The site on this metal-dependent hydrolase from Chloroflexota posed a mixed chemical problem. One part was a helical surface rich in aromatic side chains and glycines, and the other was a strand whose backbone hydrogen-bonding groups lay among lysines and arginines. An 84-residue minibinder had to meet both with a single small fold.

Target sequence: MPDTKQTLTDANGRQITVLVRHDKRLKKSSRWGWQPDGTILLRVPFRLPKRSIAQLLDQIAAQLQKQEKIAERRTDAELQQRAEYLNQKHFGGKIEWKAIRWVGNMNHRLGSCTNGGPTDGHIRISDKIKGWPQWVVDAVIAHELVHRLHPHHSAEFWATLKAGYPLTERARGFIEGMGFAEGQSYEDD

Starting binder sequence: MVDEKIVEAALLFAEFKFNVKISRYEARQEGNKVIVRVFARNSDDLLFFIYMVVDLKTRTMKPELSIVFSNDESLFDEVMKESE

Backbone model:
């Protein structure tokens, strides 16, 4: 049977093409995943009824919608509140910064912290991670907060960060996994 | 022998991307590829099979998500065979 095309809408209102392919090797499951061009390939058992395919498409759409409601609530004000919480909880409340905000044009880093000059103490967090788990966002915030104490990635920087935020290495693993799926390697600030 | 950091990265990605909790997985390394195969459940207790191949040379991963029709984890080996 030839492939068919369907369209789904993601949580951001964007259209996603789903290519539906029959695969006679499949008996107990249907499979779907992203293709490099951004489409979804849905492989289904041979002779799966059209109504069952429609139900699978509805389940895929529902799954996509569940993933990304968190980002709507993450404002710059909330980001500041998180930074204050992390500072108090993990760094003794002794870190000072001037501003923290989400930014939309950070391609290969997830955060930055400026030390010196007109924007001294300005922390920027990539809005790419705005929908990510809080413990990962917190790890990125903590990394930038520690730059206020240790501007460079010295032994003291890493010792301070890892002692202050114990999930640092687990968060780096998560970031690497997202990078594999996106075909991107994220750099430390 | 399999690179456990790569496996953990794939598992963390899968839990987040598909909003599931992993119940069972197997991983192996075949040359430049780390293959991770997973049963996981969402909050509605639906059973998913997730197949991920991490290509260490290109540092990319192509995941596939499957819905298991019977909701029966004893089918793990059979669903795994379909993934080969």

All structures and changes in binding described here were computed from predicted interfaces, and none was measured. Each round was built on the current lead and compared with it, beginning with the starting design.

Round 1 introduced F16D/F18Y, which was predicted to be severely damaging. In the binder's first helix, Phe16 had nestled against the target's Gly131, Trp132, Pro133, Phe174 and Met178. Binder Phe18 had rested on target Trp32 and hydrogen bonded through its backbone to Gln63. The variant could not be placed reliably on the target and was dropped. A carboxylate in such nonpolar surroundings was a likely cause, although the added tyrosine hydroxyl may also have contributed.

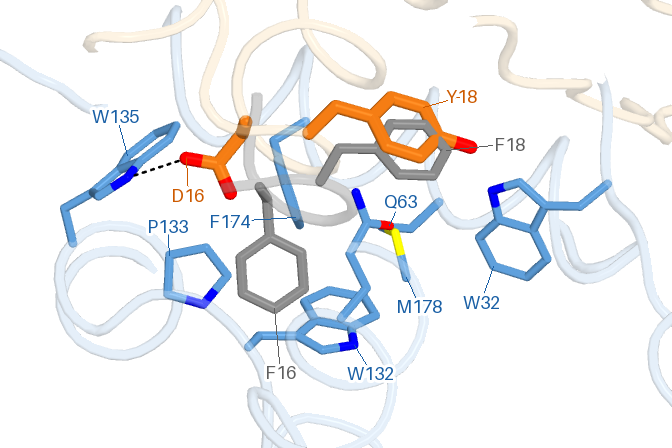
F16D/F18Y is shown with old side chains in gray, new ones in orange and target residues in blue, including Trp32, Gln63, Trp132, Phe174 and Met178. Here and below, any dashes link polar atoms that lie close in one sampled model; only those that persist from model to model count as bonds in the text.

In round 2, V54W/V79D underperformed in silico, leaving the starting design in the lead. Val54, on the binder's third strand, had touched target Phe180, while Val79 in its second helix had only grazed target Lys28, Ser29 and Arg31. No dependable bound structure emerged. Tryptophan may have been too bulky beside Phe180, or aspartate, a poor helix former, may have unsettled the second helix.

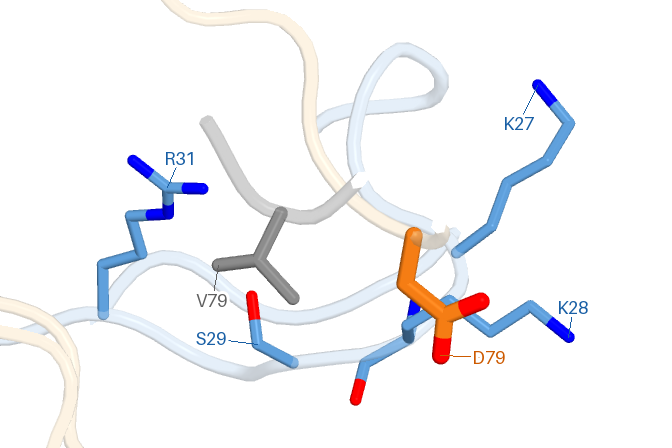
V79D is laid onto the earlier design's pose, beside target Lys27, Lys28, Ser29 and Arg31.

Round 3 tried I6V/A9S, and the modelled interface improved greatly. Both positions lay in the binder's first helix against target Phe180, and both kept that contact. Ser9 also met target Glu176 and hydrogen bonded to the backbone of Gly173. Glycine leaves a helix backbone accessible, so a short side chain with a hydroxyl plausibly suited this spot, though its effect was not separated from that of the valine. The variant became the current lead.

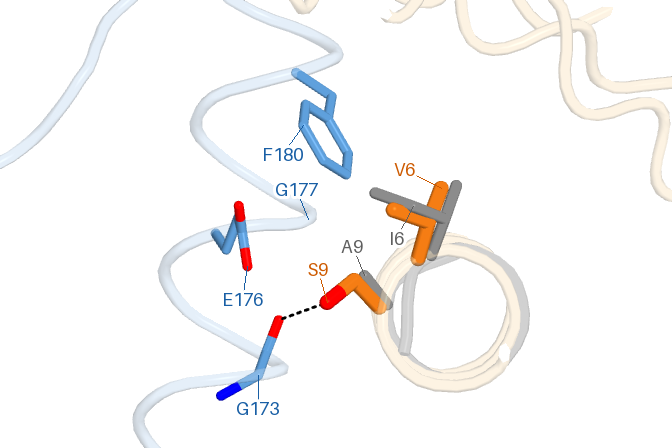
I6V/A9S appears with target Gly173, Glu176, Gly177 and Phe180.

The S9N/R59G pair of round 4 was predicted to diminish binding sharply and was not kept. It replaced the serine that bonded to target Gly173, along with a binder loop arginine that formed a salt bridge with target Glu176 and leaned on Phe180. The resulting pose was too uncertain to interpret. Glycine could supply neither of the arginine's side-chain interactions, and asparagine may have fitted poorly so close to the target helix.

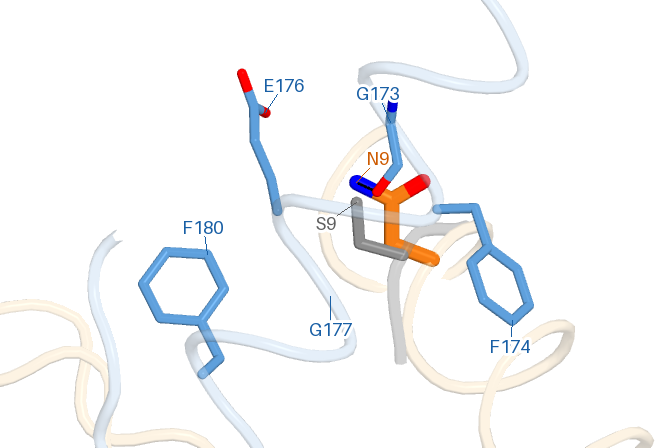
S9N is shown among target Gly173, Phe174, Glu176, Gly177 and Phe180.

With F16M/S66A in round 5, the design underperformed badly in silico, and the current lead stood. Binder Phe16 had occupied the target patch around Trp132 and Phe174, also reaching Gln67, while Ser66 on the binder's fourth strand had lain against target Arg31. There was no trustworthy model of the new contacts. Flexible methionine may have been a poor substitute for a flat ring despite being nonpolar, but the lost serine hydroxyl could also have mattered.

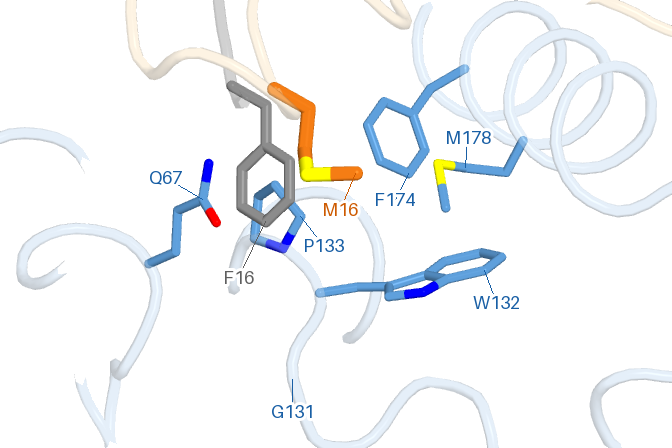
F16M is shown with target Gln67, Gly131, Trp132, Pro133, Phe174 and Met178.

Round 6 made the single edit S9K, which was predicted to be highly damaging. The binder lost the hydroxyl that had reached the backbone of target Gly173, and it no longer had a well-defined placement. Nearby target Glu176 might have seemed a partner for lysine, but the result suggested that a long, charged chain did not suit this close approach. Ser9 stayed.

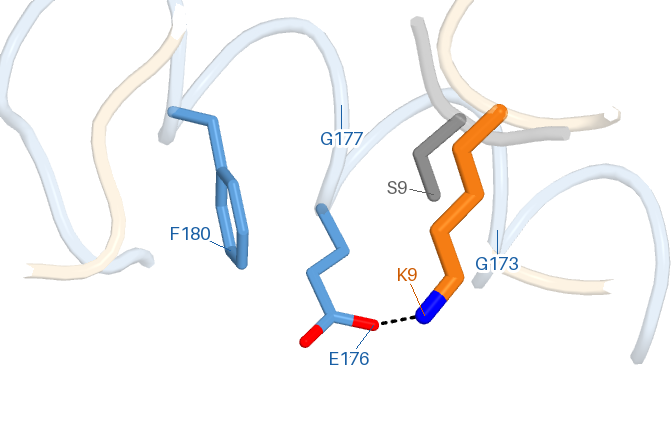
S9K is drawn beside target Gly173, Glu176, Gly177 and Phe180.

Round 7 combined S9Y/V20S/L65M, and the modelled interface deteriorated markedly. Binder Tyr9 lay across target Gly173, Glu176, Gly177 and Phe180 without the serine's hydrogen bond. Binder Val6 lost touch with Phe180, and binder Phe13 with Gly177, as though the ring had propped the helices apart. The loop edit at position 20 gave up a faint contact with target Gln63, while Met65 preserved the leucine's packing and backbone pairing with target Trp32. Tyrosine was thus the likeliest cause, and none of the edits was retained.

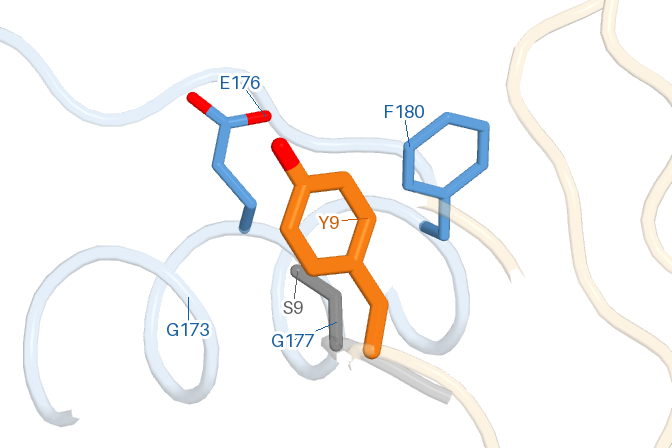
S9Y is shown against target Gly173, Glu176, Gly177 and Phe180.

M61I/V79L, in round 8, was predicted to diminish binding. In a binder loop, Ile61 kept the methionine's backbone hydrogen bond and packing with target Phe180 and also reached Ala181. Position 79 remained marginal, brushing only target Ser29. Elsewhere, binder Val6 and Ser9 both lost their packing against Phe180, and binder Glu82 parted from target Leu26. The branched isoleucine may have shifted the fit around Phe180, so that a local gain cost its neighbours. The current lead was unchanged.

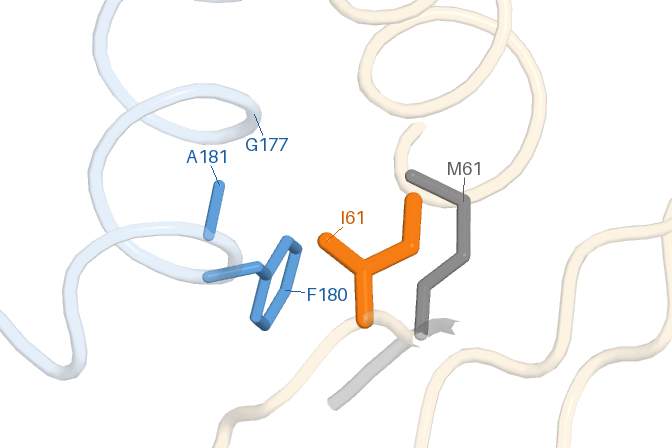
M61I appears beside target Gly177, Phe180 and Ala181.

Round 9 brought V6T/D44N/L65W, a combination predicted to be advantageous. On the binder's fourth strand, Trp65 still lay against target Trp32 and hydrogen bonded to its backbone, and it extended to Gly33. Thr6 stayed on target Phe180, and loop residue Asn44 lightly touched target Gln59, where aspartate had had no stable partner. Binder Asn19 gained a hydrogen bond to target Lys66 and binder Met61 reached Ala181, while packing was lost between Ser9 and target Phe180 and between Phe69 and target Lys28 and Ser29. The broader ring or the removal of a charge could have helped, but neither was tested alone. All three edits passed into the current lead.

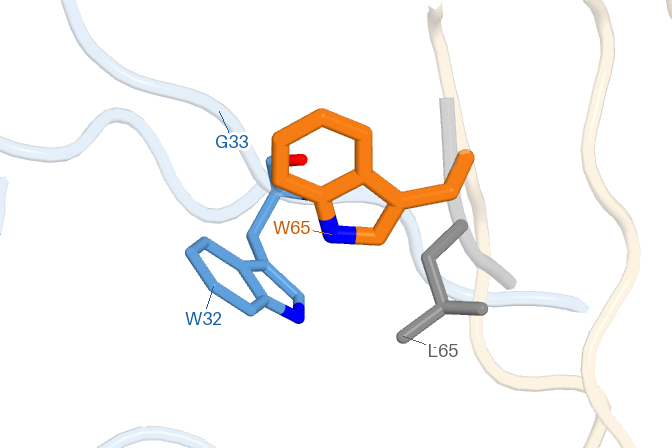
L65W is shown with target Trp32 and Gly33.

In round 10, F16H/S66T/L75I underperformed in silico and was set aside. His16 retained much of the phenylalanine's packing and made a backbone hydrogen bond to target Gln67, but no longer touched Gly131. Thr66 paired its backbone with target Trp32, whereas serine had lain along Ser29, Ser30 and Arg31, and Ile75 in the second helix made firmer contact with target Lys28. Meanwhile binder Ile67 lost its backbone pairing with target Ser30, and Trp65 left target Gly33. Either a more polar ring in the nonpolar patch or the altered strand pairing could have explained the decline.

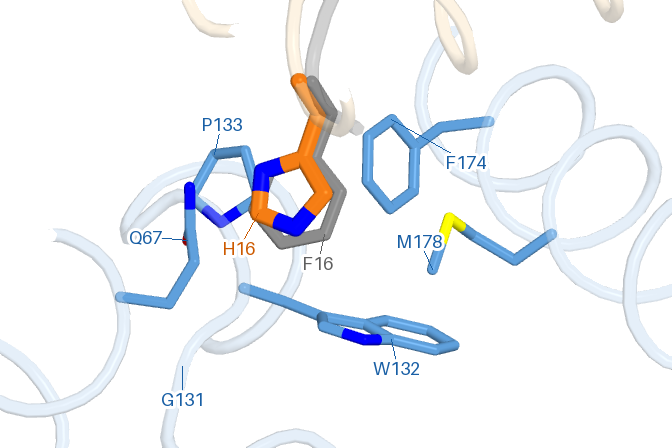
F16H is drawn with target Gln67, Gly131, Trp132, Pro133, Phe174 and Met178.

Round 11 tested F13N/I67E, which was predicted to diminish binding drastically. Binder Phe13 had covered target Gly177, Met178 and Ala181, and binder Ile67 had rested on target Leu56 while pairing with the Ser30 backbone. No credible complex was obtained, and the edits were discarded. Polar groups had replaced hydrophobic ones on both parts of the site at once, and they were probably costly to bury.

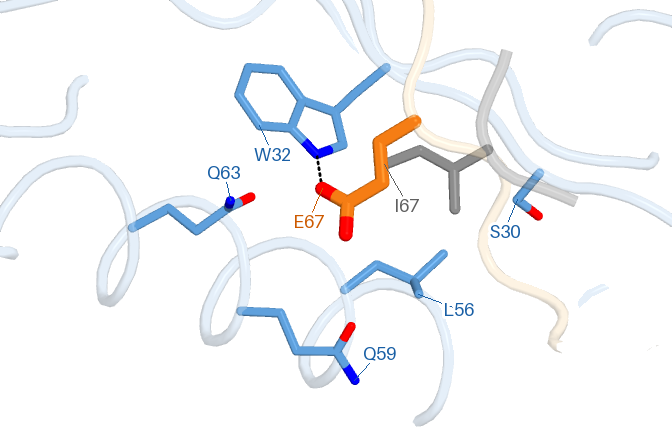
I67E is shown near target Ser30, Trp32, Leu56, Gln59 and Gln63.

V54E/R59I/E82N followed in round 12 and was predicted to be very damaging, so the current lead held. Binder Val54 and Arg59 had both contacted target Phe180, with the arginine also bridging to Glu176, and Glu82 in the second helix had hydrogen bonded to target Ser29. The variant's position on the target was unresolved. Placing an acid beside Phe180 while removing the partner of Glu176 seemed unfavorable, though the share of each edit was unknown.

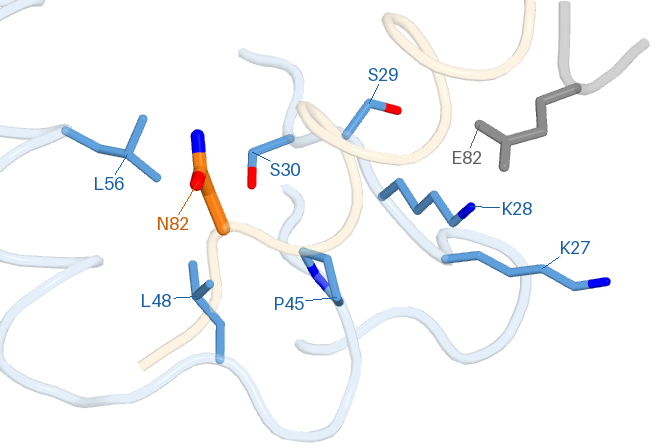
E82N is laid onto the earlier design's pose, with target residues including Lys27, Lys28, Ser29 and Ser30.

Round 13 made V54L/F69M/L75M, which was predicted to be tolerated, with essentially no change. Leu54 touched target Phe180 as valine had, and the binder's own Leu56 joined it. In the loop after the fourth strand, Met69 exchanged the phenylalanine's contact with target Leu56 for packing on Lys28 and Leu48 and a backbone hydrogen bond to Lys28. Met75 also settled against that lysine. These positions appeared to accept other nonpolar side chains, but the edits brought no advantage and were not carried forward.

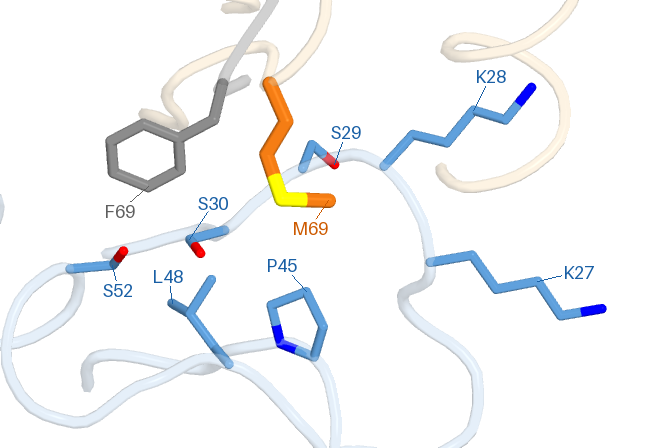
F69M appears with target residues including Lys28, Ser29, Pro45, Leu48 and Ser52.

With T60L alone in round 14, the modelled interface deteriorated. Thr60, in a binder loop, had only skimmed target Phe180 and Gly183, whereas leucine packed against Gly183. The contacts did not explain the loss. Threonine may have helped shape the loop that carried Arg59 and Met61, and it was kept.

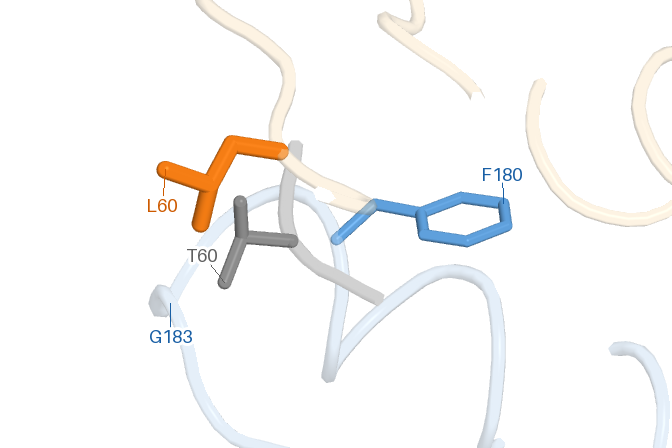
T60L is shown beside target Phe180 and Gly183.

Round 15 introduced F48N, which was predicted to boost binding strongly. Neither side chain at this position on the binder's third strand made lasting contact with the target, so the effect was presumably indirect. Binder Val79 now packed against target Ser29 and formed a backbone hydrogen bond with Arg31, which also bonded to binder Ser83. The contacts of binder Phe16, Asn19 and Trp65 with target Gln67, Lys66 and Gly33, respectively, disappeared. Removing the ring may have let the end of the second helix settle against the target strand. This variant became the current lead.

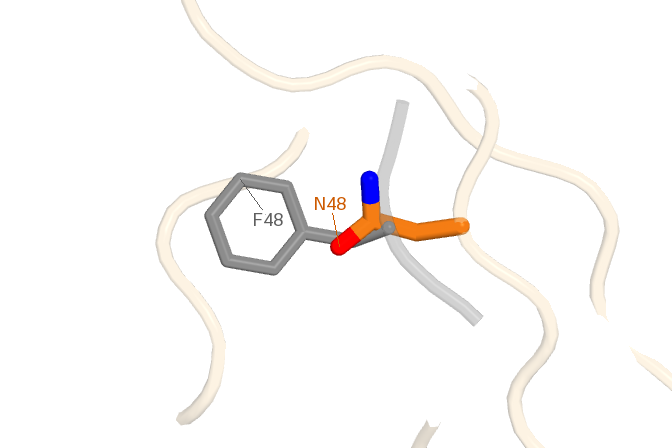
F48N is shown on the binder, with no target residue close enough to be drawn.

In round 16, S9A/R59K underperformed by a wide margin in silico and was not adopted. Ala9 touched target Glu176 and Phe180 but lacked the hydrogen bond to Gly173. Lys59 remained against Phe180 but, despite its positive charge, did not reproduce the arginine's salt bridge with Glu176. Each seemingly conservative edit had removed a specific polar interaction, and either or both could have caused the drop.

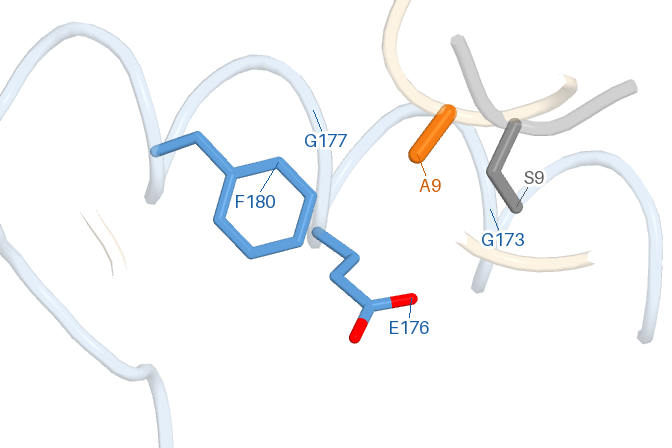
S9A is drawn with target Gly173, Glu176, Gly177 and Phe180.

The best design overall was the one from round 15. It carried I6T/A9S/D44N/F48N/L65W relative to the starting binder, which it far outperformed in silico, and its interface was predicted with confidence.

Final binder sequence: MVDEKTVESALLFAEFKFNVKISRYEARQEGNKVIVRVFARNSNDLLNFIYMVVDLKTRTMKPEWSIVFSNDESLFDEVMKESE

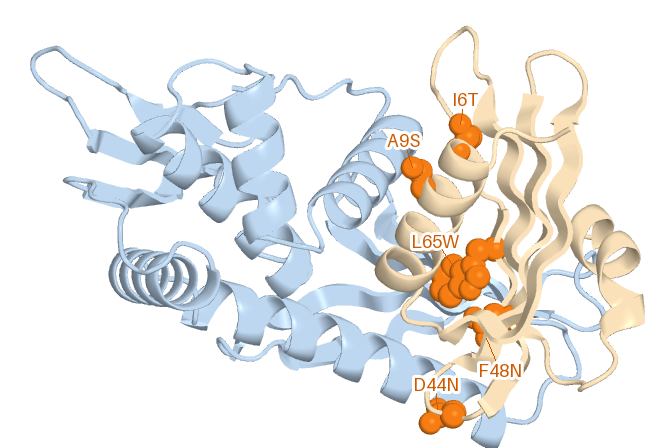
The whole final complex is shown with the target in pale blue, the binder in pale orange and the side chains that differ from the start as orange spheres.

On the target's helical surface, the predictions favored close nonpolar packing with well-placed polar groups. Binder Leu12, Phe13 and Phe16 covered the region around target Phe174 and Met178, while binder Thr6, Val54, Arg59 and Met61 gathered around target Phe180. The preferred polar residues were a small serine at position 9, reaching the target's Gly173 backbone, and arginine at 59, pairing with target Glu176. Binder Glu8 formed a salt bridge with target Arg170 but, like Leu12, was never varied.

Along the target strand, the favored design offered tryptophan at 65 against target Trp32, hydrophobic residues at 67 and 69 with backbones paired to target Ser30 and Lys28, and polar partners for target Lys28, Ser29 and Arg31 in binder Glu78, Glu82, Glu64, Ser66 and Ser83. Away from the interface, asparagine was preferred to phenylalanine at 48. The predictions argued directly against lysine at 9 and leucine at 60. With less certainty, because the edits came in groups, they also argued against other replacements for Ser9, giving up Phe16 or Arg59, and putting polar or charged side chains at the packing positions 13, 54 and 67.